# Side-chain swaps in an antibody Fv modelled against adenylate kinase

The target was adenylate kinase. Its site was largely helical, combining hydrophobic residues such as Trp45, Phe97, Trp139 and Leu141 with the basic residues Arg80, Arg142, Lys149 and Lys150, next to a loop around Ser77.

Target sequence: MQKSSQHCGQKIAIVGTTGSGKTTLARKIAQQLQVIHIELDALHWEKNWTVAADEVFRERVTQALSGDRWVVDGNYSQVRDIIWSQADTILFLDYSFWLVMGRLLRRTLRRSWLQEELWNGNREDFKLSFFSQDSIILWMLRTHHQNRKKYPLLFQQPKYSHLSVVHLKFPQMTDEWLRNCKH

Starting Fv: VH: DVQLVESGGGLVQPGGSRKLSCAASGFTFPFAEDHWVRQAPEMGLEWVAYIRIPDGEKYYGDTVKGRFTISRDNPKNTLFLQMTSLRSEDTAMYYCARFGLFSLGKDVRTDYWGQGTSVTVSS VL: NIMLTQSPSSLAVSAGERVTMSCKSTQSLQDKILPLNYLAWYQQKPGQSPKLLIYWASIRASGVPDRFTGSGSGTDFTLTINSVQPEDLAVYYCHQDYDGHTFGGGTKLEIK

In silico complex, binder last:
């Protein structure tokens, strides 16, 4: 018996720990569904390791999300209310720590991954990231555990009851979701 | 070097409100935690709240949850603690602290502490 | 909530003596994946802000003298000062950040 194709949503937010592959997934979804991809890191970071004021960041996000269909990736509490009030679908990337660590180690061998994904506009600090890799790994471990505890509680808030939350616990689930997400 | 300077303390009546500030100077690291820690007179340290940099996630101690709000002005590198419904047991020296796991050196963890600002809740 | 119990509450020693103090947690502070413990020791001298001495149970922070040694794992942790100096007069706090943040009650060290 064949089931109908599942709707994957029109306004999709992807959340997960740094290094979990949320930007890569967002690019795949944007290509497959022919929607705009919004990367919150690009709207948040300014030059010289500074960030935009919260009001400016919120306005940039509001304008970026003005269309009817989009995919956004990023975990910024400053704009969560804007994004989650408009989204219809959350993809929660909750892979095991070892999978996230494996992805980070592979990308670290390519030497440019962290500058491209985490530090938009700060690429010349690649040598700095190398000297403090243990700090970044431990930050990712700490935030990975915190996010696994906090996000399920955030999803349960009554003001977000309109969200369809897809909990993606391993890459095969993500691949299957993408395969079923046609049109 | 990073330096932290607290301000905004003083005398407040019970039930009142007060906003503390912590100005940081020096280079900011992209991944850190900004904390408020308090110490009542002749007592030990009590953790109050923290906010994660850069994603802004907030966490509160049980004694202040619902009454205190932590926030940052990221361009000004300034940490805030908005206190409401103040009680006599909130009387303390309030320290700000930055706990960084990401640093520009060989050290994995560096902590920076301010000198504190005093809040007294009294009729 | 994780609670930390420090002992003794105070002690007095002569300069040059070896001192130990204990911190016990109501649950394990060891990471479920990595062999590290989320336990730190802070020193607070009279009239001053706290200063980080030890993190992850046993790693000295930058600028901390070799006489300060942290040890232990799981639920039981020890701070040792091998040869106490006059400037070590302070209250010492243990701190956990395994789940939330908690300080112990402190151990006051006095120098005779």
């Amino acid at each position: 018996m064949q089931k109908s194709s599942q709707h994957c949503g029109q306004k999709i937010a992807i959340v997960g720990t740094t290094g979990s592959g949320k930007t890569t997934l967002a690019r795949k979804i944007a290509q497959q569904l022919q929607v705009i991809h919004i990367e919150l890191d690009a709207l948040h970071w300014e030059k010289n390791w500074t960030v935009a004021a919260d009001e400016v960041f919120r306005e940039r996000v509001t304008q970026a999300l003005s269309g009817d269909r989009w995919v956004v990736d990023g975990n910024y509490s400053q704009v969560r209310d804007i994004i989650w009030s408009q989204a219809d679908t959350i993809l929660f990337l909750d892979y095991s720590f070892w999978l996230v660590m494996g992805r980070l180690l592979r990308r670290t061998l390519r030497r440019s991954w962290l500058q491209e994904e985490l530090w938009n506009g700060n690429r010349e600090d690649f040598k700095l990231s190398f000297f403090s890799q243990d700090s970044i790994i431990l930050w990712m471990l700490r935030t990975h555990h915190q996010n696994r505890k906090k996000y399920p509680l955030l999803f349960q808030q009554p003001k977000y009851s309109h969200l369809s939350v897809v909990h993606l616990k391993f890459p095969q689930m993500t691949d299957e979701w993408l395969r079923n997400c046609k049109h | 070097d990073v330096q932290l300077v607290e301000s905004g303390g003083g005398l407040v009546q019970p039930g009142g409100s007060r906003k503390l500030s912590c100005a940081a100077s020096g280079f900011t690291f992209p991944f850190a935690e900004d904390h408020w820690v308090r110490q009542a007179p002749e007592m030990g340290l009590e953790w109050v709240a923290y906010i994660r940099i850069p994603d802004g996630e907030k966490y509160y101690g049980d004694t202040v949850k619902g009454r205190f709000t932590i926030s940052r002005d990221n361009p000004k590198n300034t940490l805030f603690l908005q206190m409401t419904s103040l009680r006599s047991e909130d009387t303390a020296m309030y320290y700000c602290a930055r706990f960084g796991l990401f640093s520009l050196g060989k050290d994995v963890r560096t902590d920076y502490w301010g000198q504190g600002t005093s809040v007294t809740v009294s009729s | 909530n994780i609670m930390l119990t420090q002992s003794p509450s105070s002690l007095a020693v002569s300069a040059g003596e070896r001192v130990t103090m204990s911190c016990k947690s109501t649950q394990s502070l060891q990471d479920k994946i990595l062999p590290l413990n989320y336990l730190a020791w802070y020193q607070q001298k009279p009239g001053q802000s706290p200063k980080l001495l030890i993190y992850w149970a046993s790693i000295r922070a930058s600028g901390v003298p070799d006489r300060f040694t942290g040890s232990g794992s799981g639920t039981d942790f020890t701070l040792t000062i091998n040869s106490v100096q006059p400037e070590d007069l302070a209250v010492y706090y243990c701190h956990q950040d395994y789940d939330g943040h908690t300080f112990g009650g402190g151990t006051k060290l006095e120098i005779k």

All structures and binding outcomes described here came from computation, and none was measured. Numbering is sequential along each chain. Binder residues carry the prefix VH or VL, and unprefixed residues belong to the target. Each candidate was compared with the baseline, the best design up to that point.

## 1. VH Glu57 to Tyr

VH Glu57, in CDR-H2, formed salt bridges with Arg80 and Lys150. Swapping it for Tyr gave a large loss in predicted affinity. The complex could not be modelled with confidence, so no new contacts could be assigned. A neutral aromatic ring probably could not replace a carboxylate held between positive charges.

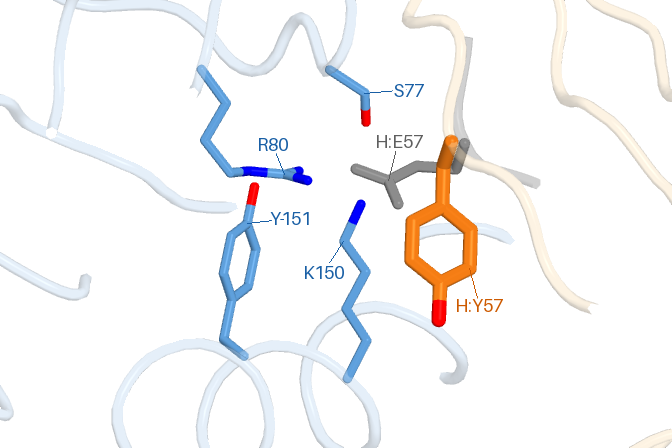
VH Glu57 to Tyr near Arg80 and Lys150, with the old side chain gray, the new one orange and target residues blue. Here and below, any dashes link polar atoms that lie close in one sampled model; the discussion ignores those that don't recur across predictions.

## 2. VH Arg52 to Gln, Pro54 to Ile and Gly100 to Ser

In CDR-H2, VH Arg52 lay against Trp139 and Thr143 and hydrogen-bonded to Gln146 and Asn147, while VH Pro54 rested on Trp45. VH Gly100, in CDR-H3, had no stable contact.

Together, the swaps were expected to weaken binding. VH Gln52 kept only the bond to Gln146, VH Ile54 touched Trp45 and Trp139 and made a backbone hydrogen bond to His44, and VH Ser100 added no contact. VH Lys58 and VH Tyr59 lost their hold on Lys150. No individual swap could be blamed.

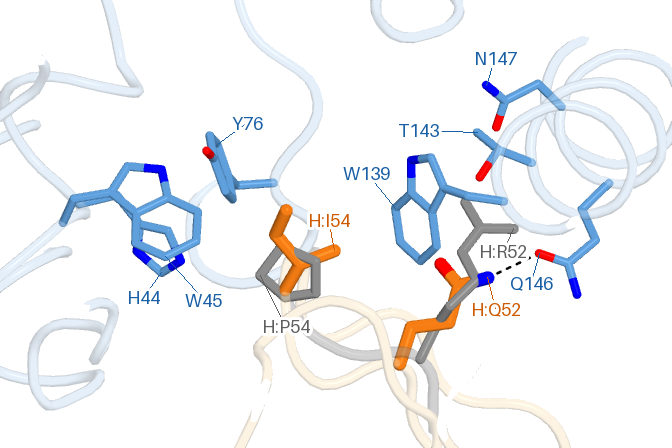
VH Pro54 to Ile and Arg52 to Gln, with Trp45, Trp139, Gln146 and Asn147.

## 3. VH Val108 to Leu

VH Val108, in CDR-H3, only grazed Ser135 and Leu138. Its swap to Leu was judged neutral for predicted binding and was not kept. The longer side chain still only brushed Ser135, suggesting that this position was too peripheral for a small size increase to matter.

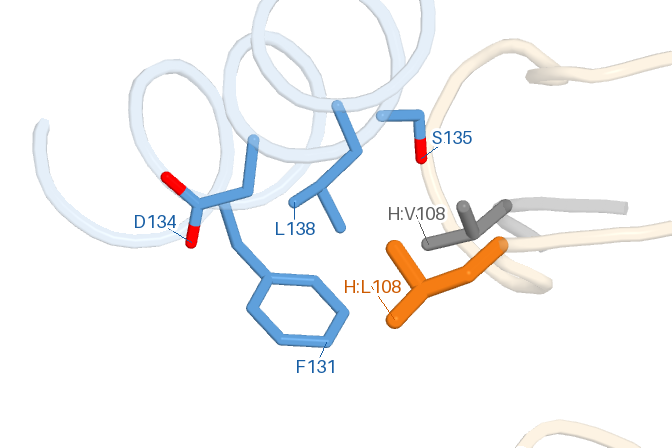
VH Val108 to Leu beside Ser135 and Leu138.

## 4. VH Arg52 to Ser, VH Gly56 to Lys and VL Leu34 to Val

VH Arg52 reached Trp139, Thr143, Gln146 and Asn147, and the backbone of VH Gly56 hydrogen-bonded to Ser77. VL Leu34, in CDR-L1, leaned on Leu141.

This variant showed a large drop in predicted affinity and yielded no reliable pose. Shortening contact residues or bringing lysine toward a basic surface could each have contributed, but the effects were not separable.

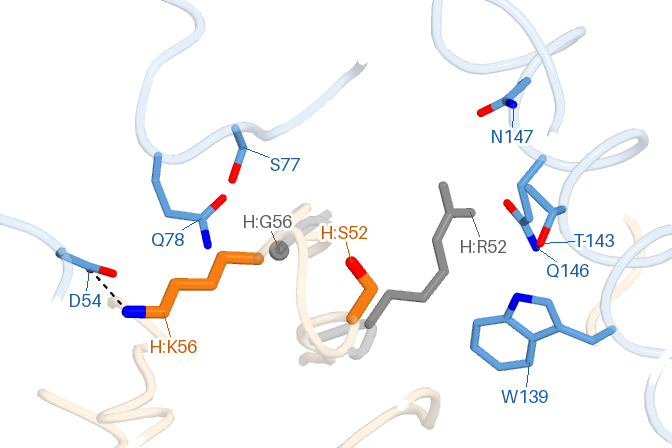
VH Gly56 to Lys and Arg52 to Ser, with Ser77, Trp139 and Gln146.

## 5. VH Asp55 to Glu, VL Leu34 to Pro and VL Leu36 to Asn

VH Asp55 sat against Tyr76 and made backbone hydrogen bonds with Ser77. In CDR-L1, VL Leu34 contacted Leu141, and VL Leu36 skimmed Leu138.

Adding these swaps made modelled binding weaker. VH Glu55 kept the Ser77 bonds but shifted from Tyr76 to Asn75. VL Pro34 touched Phe97 and Leu141, and VL Asn36 only grazed Leu141. VH Arg52 now lay close to Lys150, and repulsion between these like charges may have been part of the cost.

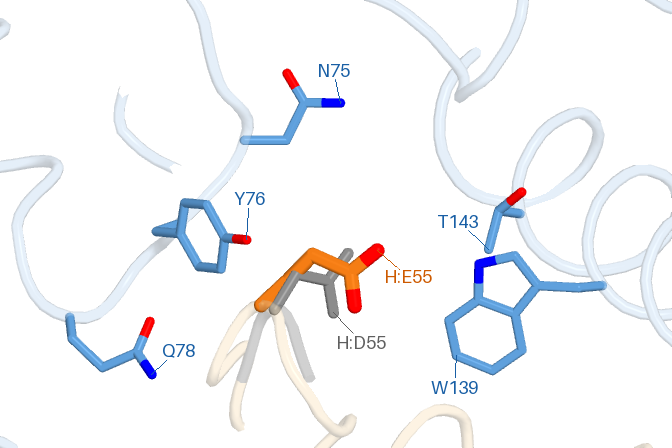
VH Asp55 to Glu near Asn75 and Tyr76.

## 6. VL Asp97 to Phe

VL Asp97, in CDR-L3, lay against Arg142 and formed a salt bridge with it. The swap to Phe counted as a clear improvement in predicted binding, and this candidate became the baseline.

VL Phe97 hydrogen-bonded to Arg142 through its backbone. VH Phe102 moved from Ser135 onto Arg142, VH Leu104 picked up Ser135, and VH Pro54 gained Tyr76. Because VH Glu33 also paired with Arg142, the lost salt bridge may have been redundant. The benefit plausibly came from neighbors settling differently, since the new ring showed no direct packing on the target.

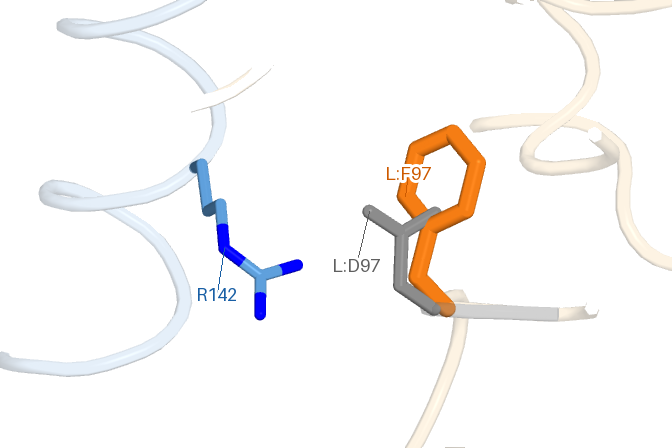
VL Asp97 to Phe beside Arg142.

## 7. VH Tyr50 to Gly, Gly56 to Asp and Leu104 to Gln

VH Tyr50, in CDR-H2, hydrogen-bonded to Arg142 and Gln146, and VH Gly56 bonded to Ser77. VH Leu104, in CDR-H3, nestled among Phe131, Ser135, Ile136 and Trp139.

Predicted affinity stayed about level, and the baseline was retained. VH Gly50 and VH Gln104 made no lasting contacts. VH Asp56 kept the backbone bond and reached Gln78, but approached the like charge of Asp54. New packing of VH Phe102 on Ser135 and Trp139 may have offset the losses.

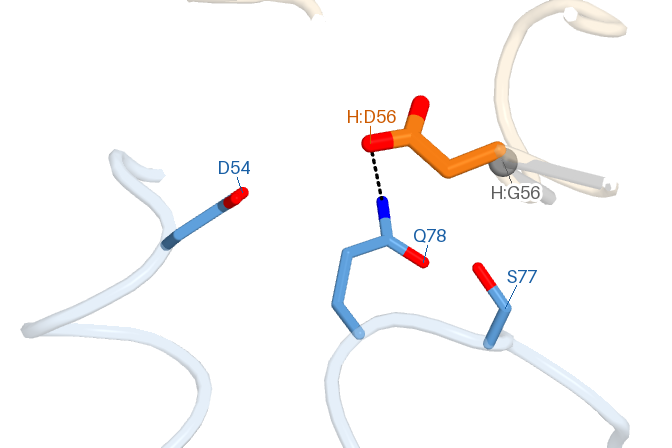
VH Gly56 to Asp, with Asp54, Ser77 and Gln78.

## 8. VL Ile33 to Tyr

VL Ile33, in CDR-L1, rested on Phe97, Trp98 and His145. Introducing Tyr was expected to make little difference to binding, and the swap was not adopted. The ring preserved that packing and added a hydrogen bond to Arg148. The patch apparently accepted either side chain, and an exposed hydrogen bond may offer little over one to water.

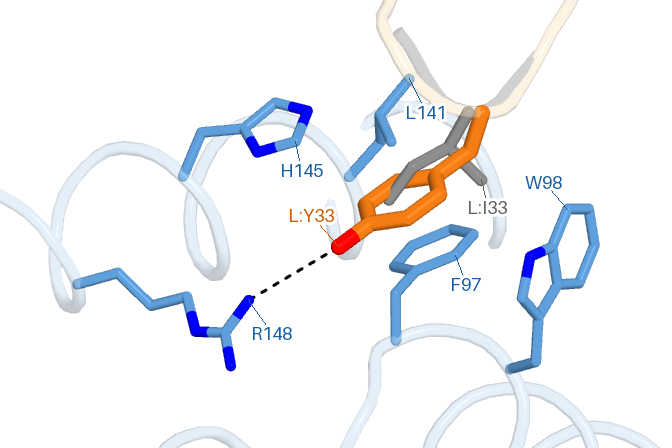
VL Ile33 to Tyr, with Phe97, Trp98, His145 and Arg148.

## 9. VH Glu33 to Asp, VH Arg52 to His and VL Asp31 to Gly

VH Glu33, in CDR-H1, formed a salt bridge with Arg142, and VH Arg52 contacted Thr143, Gln146 and Asn147. VL Asp31, in CDR-L1, touched Leu141 and hydrogen-bonded to His145.

The combination was a setback for predicted binding. VH Asp33 retained the salt bridge, but VH His52 made only glancing contacts and VL Gly31 no steady ones. VH Phe31 and VH Pro54 also left Trp45. The lost hydrogen bonds and packing were likely contributors, although no swap was isolated here.

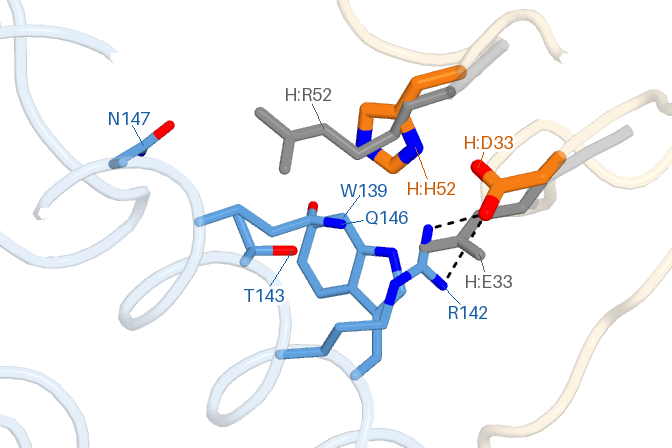
VH Arg52 to His and Glu33 to Asp, with Arg142, Thr143, Gln146 and Asn147.

## 10. VH Leu104 to Gly

VH Leu104 packed against Phe131, Ser135, Ile136 and Trp139. The Gly variant was roughly at parity in predicted affinity and was set aside. VH Gly104 merely brushed Ser135, while VH Phe102 gained Trp139, as in candidate 7. That neighbor may have compensated, making the leucine dispensable despite its extensive packing.

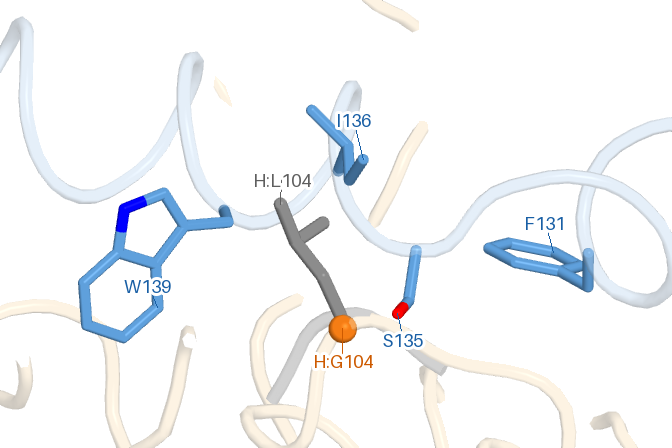
VH Leu104 to Gly, with Phe131, Ser135, Ile136 and Trp139.

## 11. VH Arg52 to Gln, VH Pro54 to Glu and VL Ala61 to Asp

VH Arg52 touched Thr143 and hydrogen-bonded to Gln146 and Asn147. VH Pro54 lay on Trp45 and Tyr76, with a backbone bond to Gln78. VL Ala61, in CDR-L2, had no stable contact.

With these swaps, binding was predicted to be tighter, and all were carried into the new baseline. VH Gln52 kept the bond to Gln146. VH Glu54 stayed on Trp45, hydrogen-bonded to His44 through its backbone and to Tyr76, and formed a salt bridge with Lys127. VL Asp61 remained out of contact, while VH Pro30 and VH Phe31 gained Phe130.

A more negative Fv may have suited the basic site. Credit could not be assigned to one swap, and VH Gln52 had also appeared in the less favorable candidate 2.

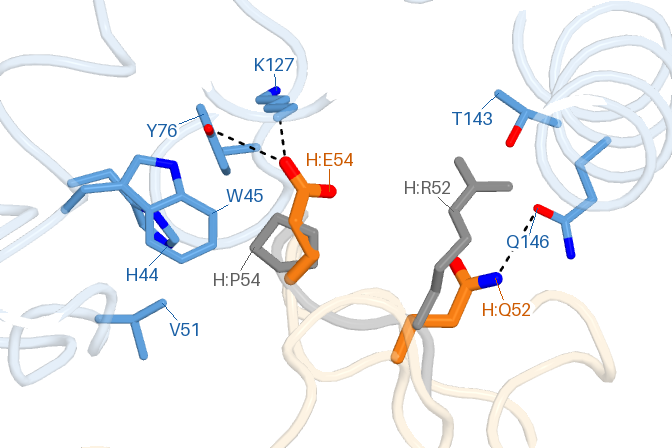
VH Pro54 to Glu and Arg52 to Gln, with Trp45, Tyr76, Lys127 and Gln146.

## 12. VL Asp31 to Gly

VL Asp31 contacted Leu141 and hydrogen-bonded to His145. Tested alone, its swap to Gly proved heavily unfavorable for predicted binding. The local contacts vanished, and VH Phe29, VH Pro30 and VH Phe31 all lost Phe130. The aspartate therefore seemed to help orient the whole Fv, and its removal may also have hurt candidate 9.

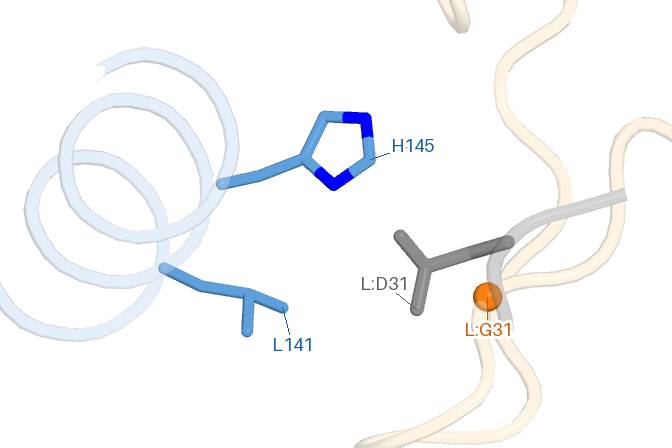
VL Asp31 to Gly beside Leu141 and His145.

## 13. VH Asp55 to Ser, VH Gly56 to Thr and VL Tyr38 to His

VH Asp55 rested on Tyr76, and both it and VH Gly56 made backbone bonds to Ser77. VL Tyr38, in CDR-L1, lightly touched Leu141 and His145.

Predicted affinity fell sharply, and no trustworthy arrangement of the complex emerged. Removing an acid and placing a β-branched residue in the CDR-H2 turn might have disturbed the pairing with Ser77, but the cause remained unresolved.

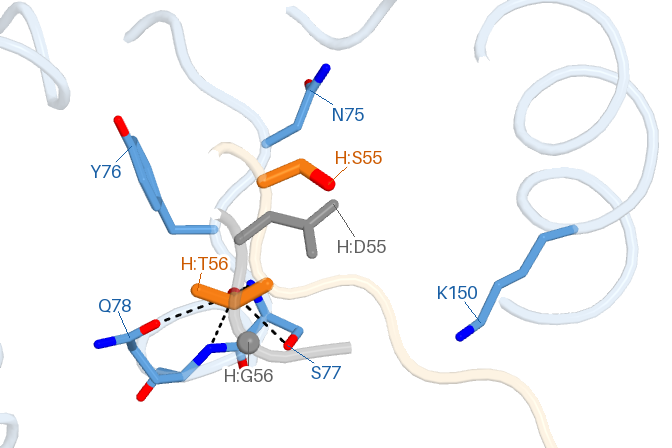
VH Asp55 to Ser and Gly56 to Thr, with Tyr76, Ser77 and Gln78.

## 14. VH Glu54 to Gly, Gly100 to Asn and Ser103 to Thr

VH Glu54 engaged His44, Trp45, Tyr76 and Lys127. In CDR-H3, VH Gly100 had no steady partner, and VH Ser103 skimmed Ser135 and Leu138.

These swaps were expected to leave binding about the same, so the baseline stood. VH Gly54 only brushed His44 and Tyr76, VH Asn100 added no contact, and VH Thr103 grazed Ser135. VH Tyr50 gained a hydrogen bond to Arg142. The contacts did not fully explain the parity, which suggested that the Lys127 salt bridge was not essential.

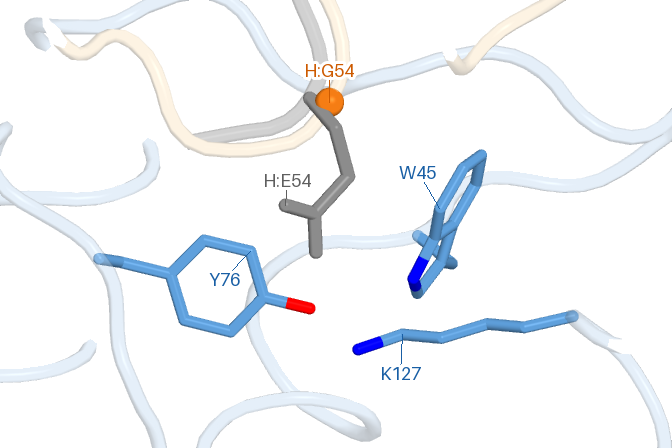
VH Glu54 to Gly, with Trp45, Tyr76 and Lys127.

## Final design and preferences of the site

Candidate 11 was the best design overall, with a confidently modelled interface and far better predicted binding than the starting Fv. It carried VH Gln52, VH Glu54, VL Asp61 and VL Phe97.

Final Fv: VH: DVQLVESGGGLVQPGGSRKLSCAASGFTFPFAEDHWVRQAPEMGLEWVAYIQIEDGEKYYGDTVKGRFTISRDNPKNTLFLQMTSLRSEDTAMYYCARFGLFSLGKDVRTDYWGQGTSVTVSS VL: NIMLTQSPSSLAVSAGERVTMSCKSTQSLQDKILPLNYLAWYQQKPGQSPKLLIYWASIRDSGVPDRFTGSGSGTDFTLTINSVQPEDLAVYYCHQFYDGHTFGGGTKLEIK

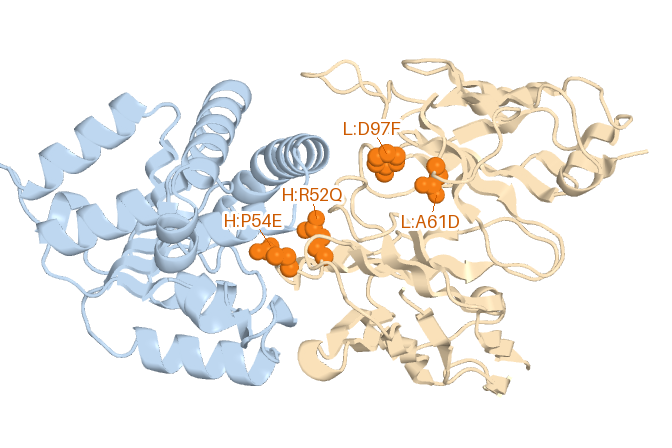
The final complex, with the target pale blue, the binder pale orange and side chains that differ from the start as orange spheres.

The predictions favored acidic residues at VH 57, between Arg80 and Lys150, and at VL 31, beside His145. Single swaps gave these positions the strongest support. VH Glu33 paired with Arg142 and VL Asp99 with Lys149, though neither charge was removed in any candidate. At VL 97, Phe was preferred to a further acid near Arg142.

In the final model, the backbone of VH 55 to 57 held Ser77, with VH Gln52 bonded to Gln146 nearby. Hydrophobic packing came mainly from VH Phe27, Phe29, Pro30 and Phe31 around the target's Trp45, Phe130 and Phe131, and from VL Ile33 and Leu34 against its Phe97, Trp98 and Leu141. VL 33 also accepted Tyr, while VH 104 and 108 tolerated the swaps tried.

The predictions argued against Tyr at VH 57 and Gly at VL 31. They also favored caution with Lys or Thr at VH 56 and with replacing VH Asp55, although those swaps were tested only in combination.